An antibody Fv against a bacterial DUF1971 domain

The chemical problem at this site was one of mixed character. On this bacterial DUF1971 domain-containing protein, lysines lay among aromatic and aliphatic side chains, beside loops rich in proline, serine and histidine. A binder had to accommodate charge, greasy surface and exposed backbone within a small area.

The target sequence was: MLKALPDNLVAYKRTPEFTKTSIPQGLLHSHSTKAEVWGKIVVLAGELTYRILEPTIEEILLTPTQFGIVEPTIHHEVVPYRGVCFYVEFYRDPLPHR

The starting antibody Fv was: VH: QVQLVQSGAEVKKPGSSVKVSCKASGGNLDKLAVSWVRQAPGQGLEWMGGIIQYLESINYAQKFQGRVTITADESSAYMELSSLRSEDTAVYYCATNDGKLNSLDLAYWGQGTLVTVSS VL: DIQMTQSPSTLSASVGDRVTITCRASQNIDDLLAWYQQKPGKAPNLLIYKASSLQTGVPSRFSGSGSGTEFTLTISSLQPDDLATYYCQQSKSLGTFGQGTKVEVK

A model of the two together, with the target as the first chain:
């Protein structure tokens, strides 16, 4: 997993806050973001396992001090633990590329 | 309860493209997962791809990667299939979950759109 | 993509018979399996989700079971209205359907 978002990206959208009982099922199963769209998984309380599924499986434990970086088009999923509260913030380059 | 109404039947020539629309009423597609599923005459169901707008998520079946483009707004979803061949003759469905089901559990279905590809 | 294989492809049974349709996944899909009924000329209809949960409005004679790689749909007492093609679908990744099972009444 990358340690930081590229410096040129700006936030443009975020999800509602999710808990273990409110998390959309689509986040629990392999999915990917649109081209040129980056994600930041921000844990407010508790823990969340972030699984990057390609090129090989990588698992990162996310906590209030460890956010997740979602690269465009990469398949991933999350495994929430009891007591987790988190959201996803989406980033893109404000200067369009081709 | 969401109702899905699709665009009308189309006849296309090989090598062209088709864009099928799916309009939702009674709900907001921004909160739902939309899948596109096709069925060739006398054949089974084939999942083509899906979009989840509020998660910025798009996925395509490997078979259609590079030929299919799925987009959506709050009220409508669209599927465009390019480089059409006679094998692409099928009924094309849009379908959604109900917001509490898994994104791929398809609770609501459009009426289907027949696309015929013939020379 | 995860492959789904249904058996049998076609099934003939009498009204009142117990009918069982099986579906096998090429890899573990946990309980993330749905069953659909499709009548000729109509869109599919969701019967069962998460392997065994009955969708609202579906008659209780329909049931589902299984986990991992092997799943079954059971109709406890076949009715004339159950003449249809049935599809399984894995919902773990990319939504792959089985090839379908056509149920005919003798």
């Amino acid at each position: 997993m990358l340690k930081a978002l590229p410096d040129n990206l700006v936030a443009y959208k975020r999800t509602p806050e999710f808990t273990k009982t409110s998390i959309p099922q689509g986040l629990l199963h392999s999915h990917s973001t649109k081209a040129e769209v980056w994600g930041k998984i921000v844990v407010l309380a508790g823990e969340l396992t972030y699984r990057i599924l390609e090129p090989t499986i990588e698992e990162i434990l996310l906590t209030p001090t460890q956010f997740g970086i979602v690269e465009p088009t990469i398949h991933h999923e999350v495994v929430p633990y009891r007591g987790v509260c988190f959201y996803v913030e989406f980033y893109r380059d404000p200067l369009p590329h081709r | 309860q969401v109702q899905l109404v699709q665009s009308g039947a189309e006849v296309k020539k090989p090598g062209s493209s088709v864009k099928v629309s799916c309009k939702a009423s009674g709900g907001n597609l921004d909160k739902l997962a939309v899948s596109w599923v096709r069925q060739a005459p006398g054949q089974g169901l084939e999942w083509m791809g899906g979009i989840i707008q509020y998660l910025e998520s798009i996925n395509y079946a490997q078979k259609f990667q590079g030929r299919v483009t799925i987009t959506a707004d709050e009220s409508s979803a669209y599927m465009e299939l390019s480089s059409l061949r006679s094998e692409d003759t099928a009924v094309y469905y849009c379908a959604t979950n109900d917001g509490k089901l898994n994104s791929l559990d398809l609770a609501y279905w459009g009426q289907g759109t027949l696309v015929t590809v013939s020379s | 993509d995860i492959q789904m294989t249904q058996s049998p492809s076609t099934l003939s049974a009498s009204v009142g018979d117990r009918v069982t349709i099986t579906c096998r996944a090429s890899q573990n899909i946990d309980d993330l399996l749905a069953w659909y009924q499709q009548k000729p000329g109509k869109a599919p209809n969701l019967l069962i989700y998460k392997a065994s949960s009955l969708q609202t409005g579906v008659p209780s004679r329909f049931s589902g079971s299984g986990s991992g790689t092997e799943f079954t749909l059971t109709i406890s007492s076949l009715q004339p209205d159950d003449l249809a093609t049935y599809y399984c679908q894995q919902s773990k990744s990319l939504g792959t359907f089985g090839q379908g099972t056509k149920v005919e009444v003798k």

Residues are numbered sequentially along each chain, with antibody positions marked heavy or light and the others belonging to the target. All structures and binding effects here were predicted by computation, not measured in a laboratory. Each design was built on the best one so far, called the template, and compared with it.

The first design, heavy Tyr54Trp + Ser57Gly, was disfavored by the calculation. In the starting Fv, these positions in the second heavy-chain binding loop, CDR-H2, both touched the target: Tyr54 rested on Pro24, and Ser57 hydrogen-bonded to the backbone of Ser32. The mutant could not be placed reliably. A bulkier ring, a lost hydroxyl or a looser backbone could each have been responsible.

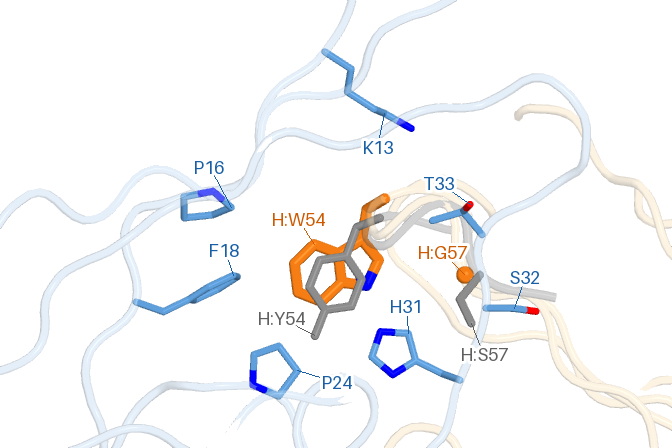
Heavy Tyr54Trp + Ser57Gly near target Pro16, Pro24 and Ser32, with old side chains gray, new ones orange and target residues blue. Throughout, dashed lines are the polar contacts of just the one model drawn; the text counts only contacts that most of the models share.

With heavy Asn59Glu, predicted binding improved. The asparagine, also in CDR-H2, had hydrogen-bonded to both the backbone and side chain of target Ser32. Glutamate preserved that arrangement and added a hydrogen bond to His75. It is longer by a methylene, and its carboxylate is a good acceptor, which probably let it span the serine and histidine. This became the template.

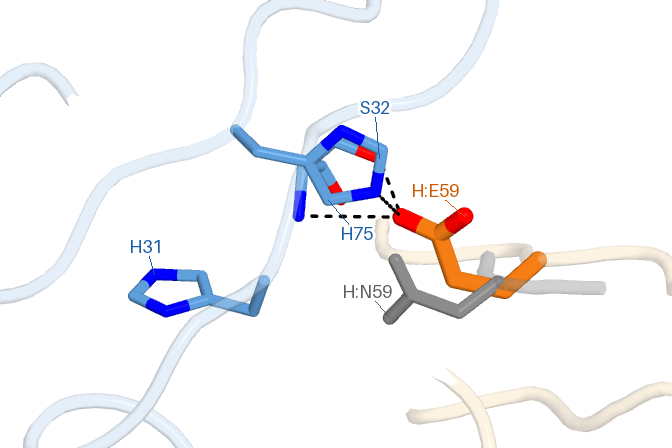
Heavy Asn59Glu with target His31, Ser32 and His75.

Heavy Ser103Ala + light Lys92Gln reduced predicted binding. Neither original residue, in CDR-H3 and CDR-L3 respectively, had a persistent contact with the target, and the mutant gave no dependable complex. The contacts therefore offered no explanation, and the template stayed.

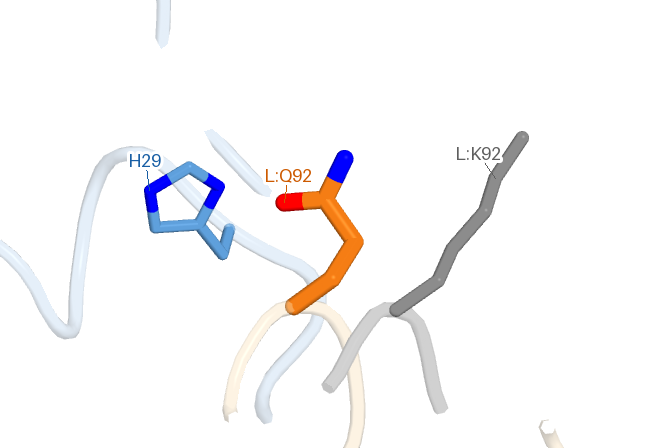
Light Lys92Gln beside target His29.

The calculation favored heavy Tyr54Phe + light Lys92Tyr. In the template, heavy Tyr54 only grazed target Lys13, Thr15, Pro24 and Phe90, whereas phenylalanine settled against Pro16. Light Tyr92 packed against His29, where the lysine had found no lasting partner. Aromatic faces pair well with both proline and histidine rings, so either mutation could have helped. Both were carried forward.

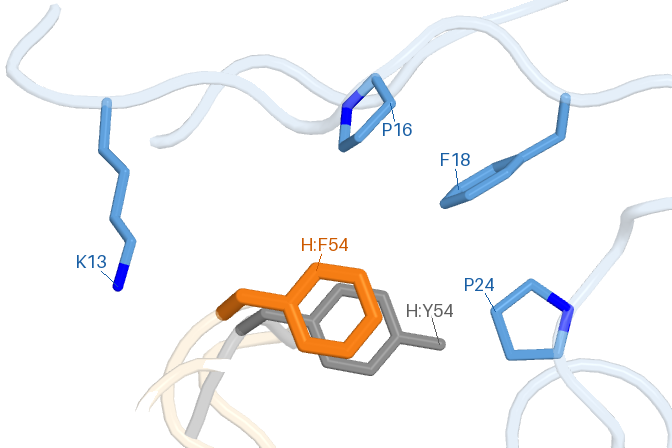
Heavy Tyr54Phe among target Lys13, Pro16, Phe18 and Pro24.

Heavy Glu56Gly made the modelled interaction much weaker. This CDR-H2 glutamate had lain against target Tyr12, Lys13, Val37 and Phe90, formed salt bridges with Lys13 and Lys34, and joined its backbone to that of Lys34 by a hydrogen bond. With glycine, no trustworthy binding geometry emerged. Removing the side chain presumably gave up both the nonpolar packing and the charge pairing.

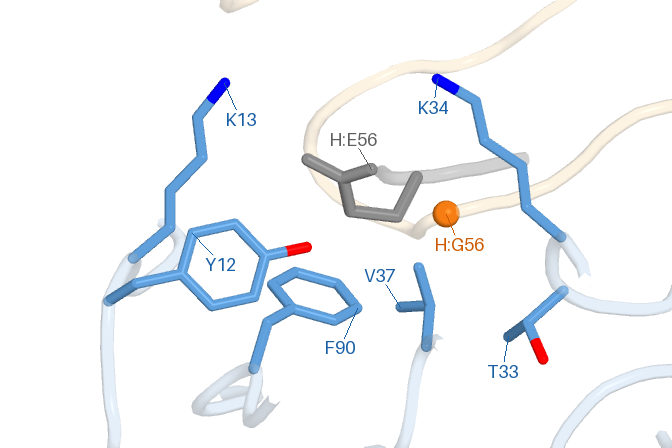
Heavy Glu56Gly with target Tyr12, Lys13, Lys34, Val37 and Phe90.

Light Tyr92Arg + Ser93Asp was disfavored. Arginine still lay against target His29, but the aspartate lost the serine's faint contact with Ser30, and light Leu32 no longer packed on Gln25. Arginine may have been a poorer partner for the histidine, or the new charge at 93 may have been unwelcome; the pair could not distinguish these possibilities.

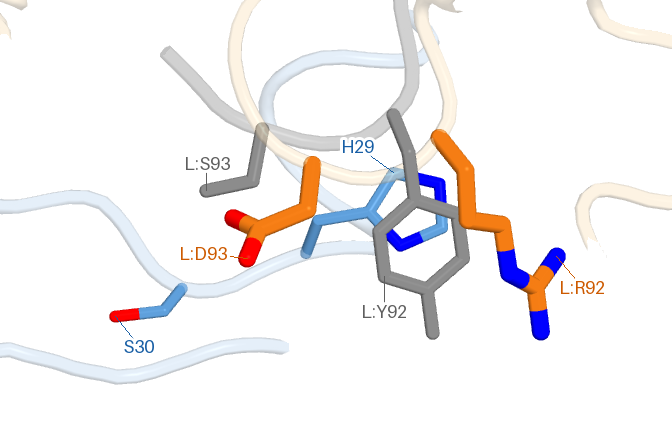
Light Tyr92Arg + Ser93Asp next to target His29 and Ser30.

Predicted binding was essentially unchanged by heavy Ile58Ala. The isoleucine had packed against target Lys34, while alanine merely brushed Lys34 and Ser32. Nearby, heavy Ser57 gained a hydrogen bond to the Ser32 backbone and heavy Leu55 lost its packing on Phe18. The large side chain seemed dispensable, perhaps because the loop adjusted, but the template kept isoleucine.

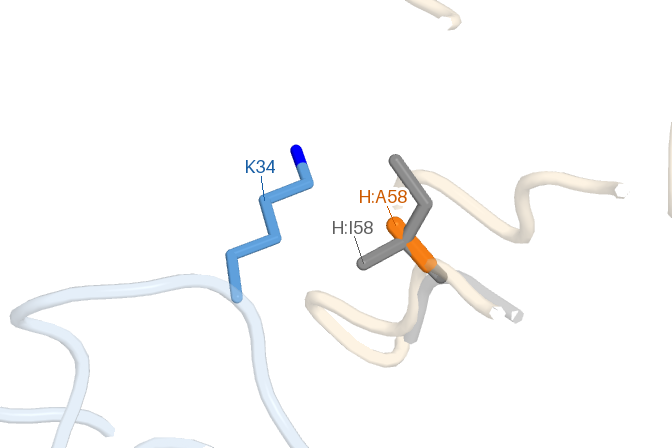
Heavy Ile58Ala alongside target Lys34.

For heavy Asp30Asn + Glu56His, predicted binding fell sharply. Asp30, in CDR-H1, had formed a salt bridge with target Lys13, so the pair removed both acids that engaged this lysine, along with the Glu56 bridge to Lys34. The mutant had no well-defined placement. Lost charge pairing was a plausible cause, though a rigid imidazole might also have fitted poorly.

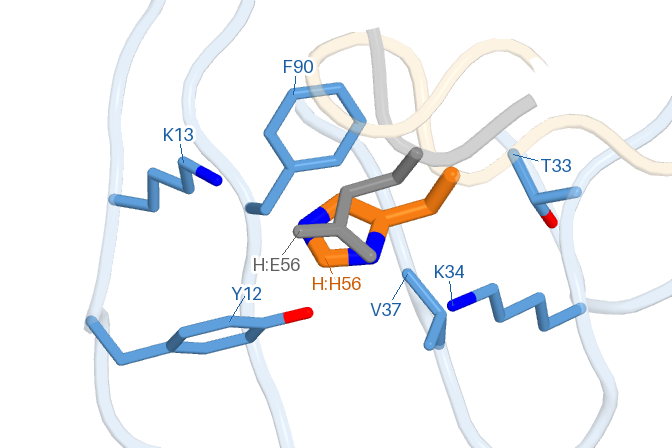
Heavy Glu56His amid target Tyr12, Lys13, Lys34, Val37 and Phe90.

Heavy Glu56Asn + Ile58Ser was strongly disfavored by the calculation. Both original side chains had engaged target Lys34, one through charge and one through packing, and their replacements yielded no reliable complex. Since alanine had been tolerated at 58, suspicion fell mainly on the short, neutral asparagine, although serine was not tested alone.

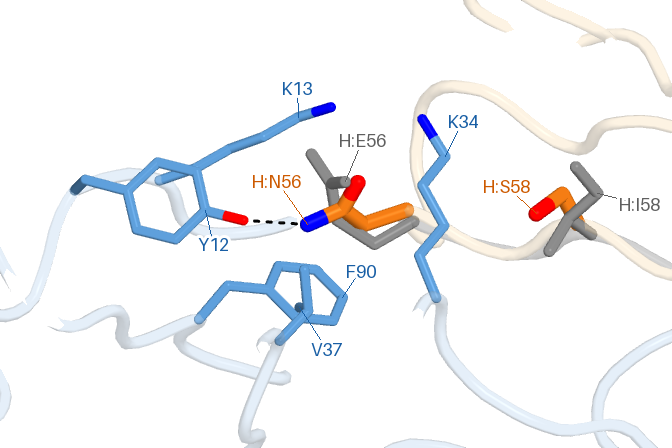
Heavy Glu56Asn + Ile58Ser with target Tyr12, Lys13, Lys34, Val37 and Phe90.

The modelled interaction also became far weaker with heavy Glu56Thr, and its geometry was uncertain. Threonine offers a hydroxyl and a methyl group, but it branches close to the backbone and carries no charge. It probably could neither reach across target Tyr12, Val37 and Phe90 as glutamate had, nor satisfy the lysines.

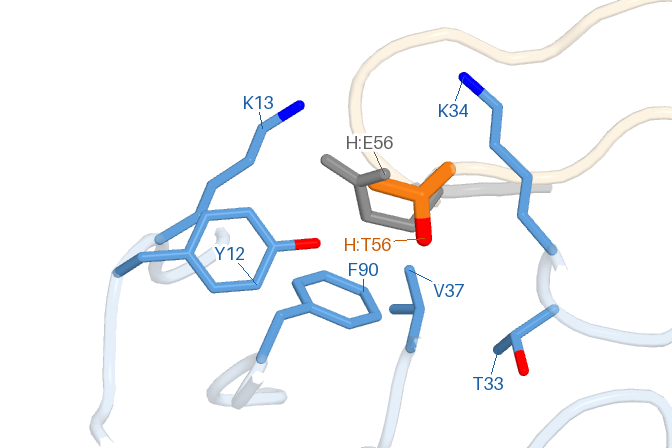
Heavy Glu56Thr facing target Tyr12, Lys13, Lys34, Val37 and Phe90.

Heavy Ile58Asn + Glu59Tyr greatly reduced predicted binding. In the template, Ile58 lay on target Lys34, while Glu59 packed against His31 and hydrogen-bonded to Ser32 and His75. No convincing complex was found for the mutant. A large phenol may have been unable to reproduce the compact polar network of the carboxylate, but the asparagine could have shared the blame.

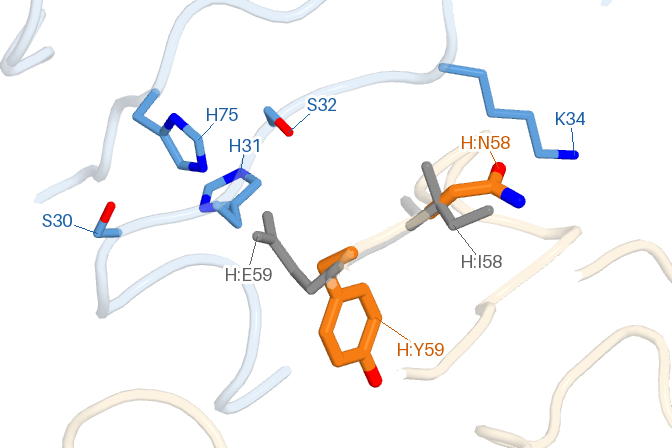
Heavy Ile58Asn + Glu59Tyr laid onto the earlier design's pose, near target His31, Ser32, Lys34 and His75.

Heavy Lys100Ser + light Ser93Thr was strongly favored by the calculation. Heavy position 100, in CDR-H3, had no stable target contact before or after. Light Thr93 skimmed His29 as well as the Ser30 that serine had grazed. Elsewhere, heavy Leu104 replaced heavy Asn102 against target Gln25, and heavy Ser57 gained a hydrogen bond to the Ser32 backbone.

These modest changes did not readily explain so large an effect. Removing the lysine may have let CDR-H3 settle differently, or eased repulsion from a lysine-bearing site, but neither mutation was isolated. Both entered the template.

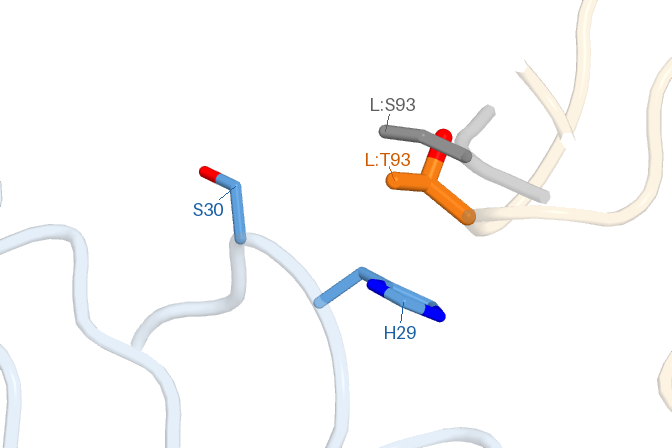
Light Ser93Thr close to target His29 and Ser30.

Predicted binding was reduced by heavy Glu56Leu + Leu101Ile. Leucine at 56 retained the packing against target Tyr12, Lys13, Val37 and Phe90 and the backbone bond to Lys34, but gave up the salt bridges and the hydrogen bond to Tyr12 seen in this template. In CDR-H3, Leu101 had packed on Pro24 and bonded backbone to backbone with Gln25; isoleucine sustained neither contact.

Heavy Asp30 gained a salt bridge to Lys13 and heavy Asn102 came against Pro24, without making up the difference. Leucine apparently mimicked the nonpolar role of glutamate, though the cost could not be divided between the two mutations.

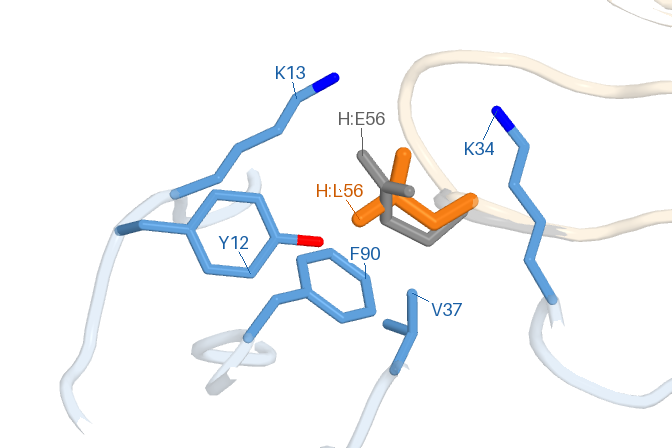
Heavy Glu56Leu among target Tyr12, Lys13, Lys34, Val37 and Phe90.

Heavy Phe54Tyr + Leu101Pro left the modelled interaction about as strong as before. Phenylalanine had by now packed on both target Pro16 and Pro24, and tyrosine held only Pro16. Proline at 101 preserved the packing on Pro24 and the backbone bond with Gln25. Since proline has no amide hydrogen, its carbonyl must have supplied that bond. Both positions seemed to allow some latitude, unless opposing effects cancelled, and the template was retained.

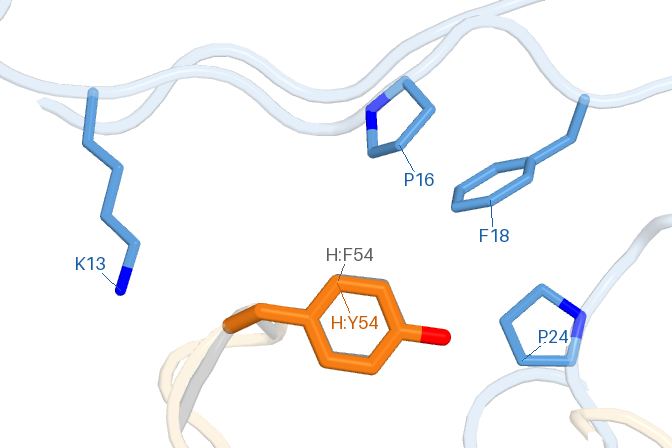
Heavy Phe54Tyr with target Lys13, Pro16, Phe18 and Pro24.

Light Leu32Asn made little difference to predicted binding. This CDR-L1 leucine had packed against target Gln25, and asparagine hydrogen-bonded to the same residue. Glutamine presents both methylene groups and an amide, so the two kinds of contact were apparently of similar value. Leucine stayed.

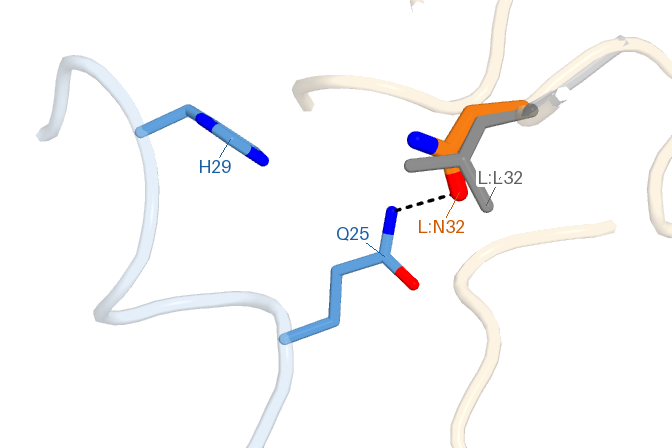
Light Leu32Asn near target Gln25 and His29.

Heavy Glu56Gly, now made in the newer template, was again heavily disfavored. This time a complex could be modelled, and glycine kept the backbone hydrogen bond with target Lys34. All the side-chain contacts vanished, however, as did a hydrogen bond from heavy Gln53 to Lys34, while heavy Leu104 gained packing on Gly26. The result suggested that backbone pairing could not stand in for the glutamate side chain.

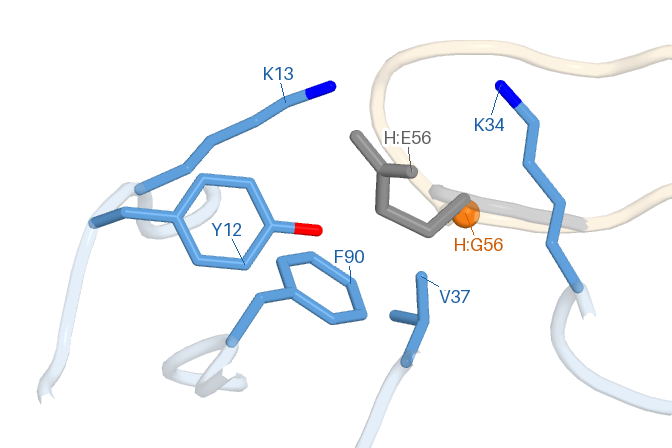
Heavy Glu56Gly with target Tyr12, Lys13, Lys34, Val37 and Phe90.

With light Tyr92Asp, the modelled interaction weakened greatly. Tyrosine had both packed against and hydrogen-bonded to target His29, and aspartate did the same, so the kinds of contact did not explain the loss. A broad aromatic face probably covered the histidine better than a small carboxylate, which is also costly to strip of water. That reading fitted the earlier designs with lysine, glutamine and arginine here.

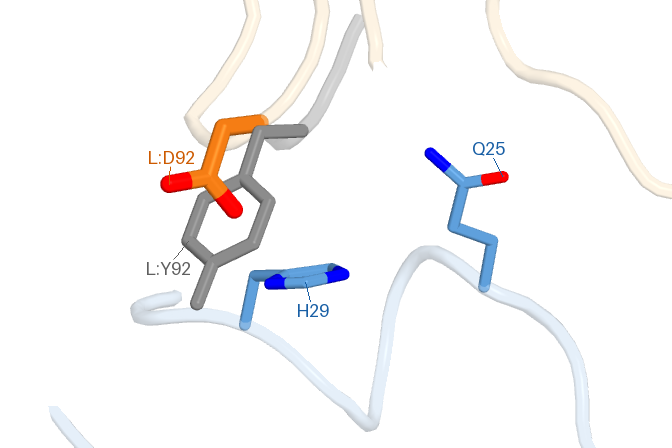
Light Tyr92Asp beside target Gln25 and His29.

The calculation disfavored heavy Glu59Asn + light Thr93Ser, which restored two starting residues. Asparagine packed against target His31 and kept the bond to the Ser32 backbone, but lost those to the Ser32 side chain and His75. Serine grazed only Ser30. Heavy Gln53 and Ser57 also lost their hydrogen bonds to Lys34 and Ser32, while light Ser91 gained one to Gln25. This agreed with the earlier preference for glutamate at 59, but left the contribution of threonine unresolved.

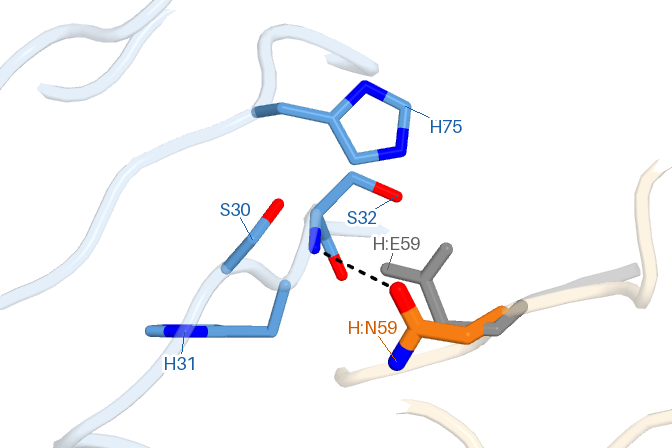
Heavy Glu59Asn with target Ser30, His31, Ser32 and His75.

The best design overall was therefore the template carrying heavy Tyr54Phe + Asn59Glu + Lys100Ser and light Lys92Tyr + Ser93Thr. Its predicted binding was far better than that of the starting Fv, and its interface was modelled with confidence.

Its sequence was: VH: QVQLVQSGAEVKKPGSSVKVSCKASGGNLDKLAVSWVRQAPGQGLEWMGGIIQFLESIEYAQKFQGRVTITADESSAYMELSSLRSEDTAVYYCATNDGSLNSLDLAYWGQGTLVTVSS VL: DIQMTQSPSTLSASVGDRVTITCRASQNIDDLLAWYQQKPGKAPNLLIYKASSLQTGVPSRFSGSGSGTEFTLTISSLQPDDLATYYCQQSYTLGTFGQGTKVEVK

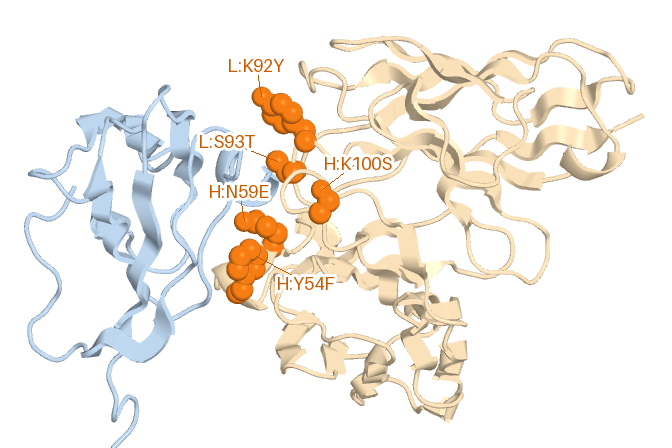
The whole final complex, with the target pale blue, the binder pale orange and side chains that differ from the start as orange spheres.

What the predictions favored, above all, was an interface anchored by CDR-H2. Heavy 56 called for glutamate, long enough to pack against target Tyr12, Val37 and Phe90 and charged to pair with Lys13 and Lys34. Heavy 59 did best with another glutamate, spanning Ser32 and His75. Around these, the models placed a phenylalanine or tyrosine at heavy 54 against the proline surface, and leucine or proline at heavy 101 against Pro24 and the Gln25 backbone. On the light chain they favored tyrosine at 92 against His29. Heavy Ser100 and light Thr93 were strongly favored as a pair, for reasons that remained unclear.

There was room for variation at heavy 58, which accepted alanine, and at light 32, where nonpolar and polar partners for Gln25 fared alike. The calculations argued most clearly against shortening or neutralizing heavy Glu56 and against exchanging light Tyr92 for a small acid. Tryptophan at heavy 54, glycine at heavy 57, tyrosine at heavy 59 and isoleucine at heavy 101 also deserved caution, though each was disfavored only in company with another mutation.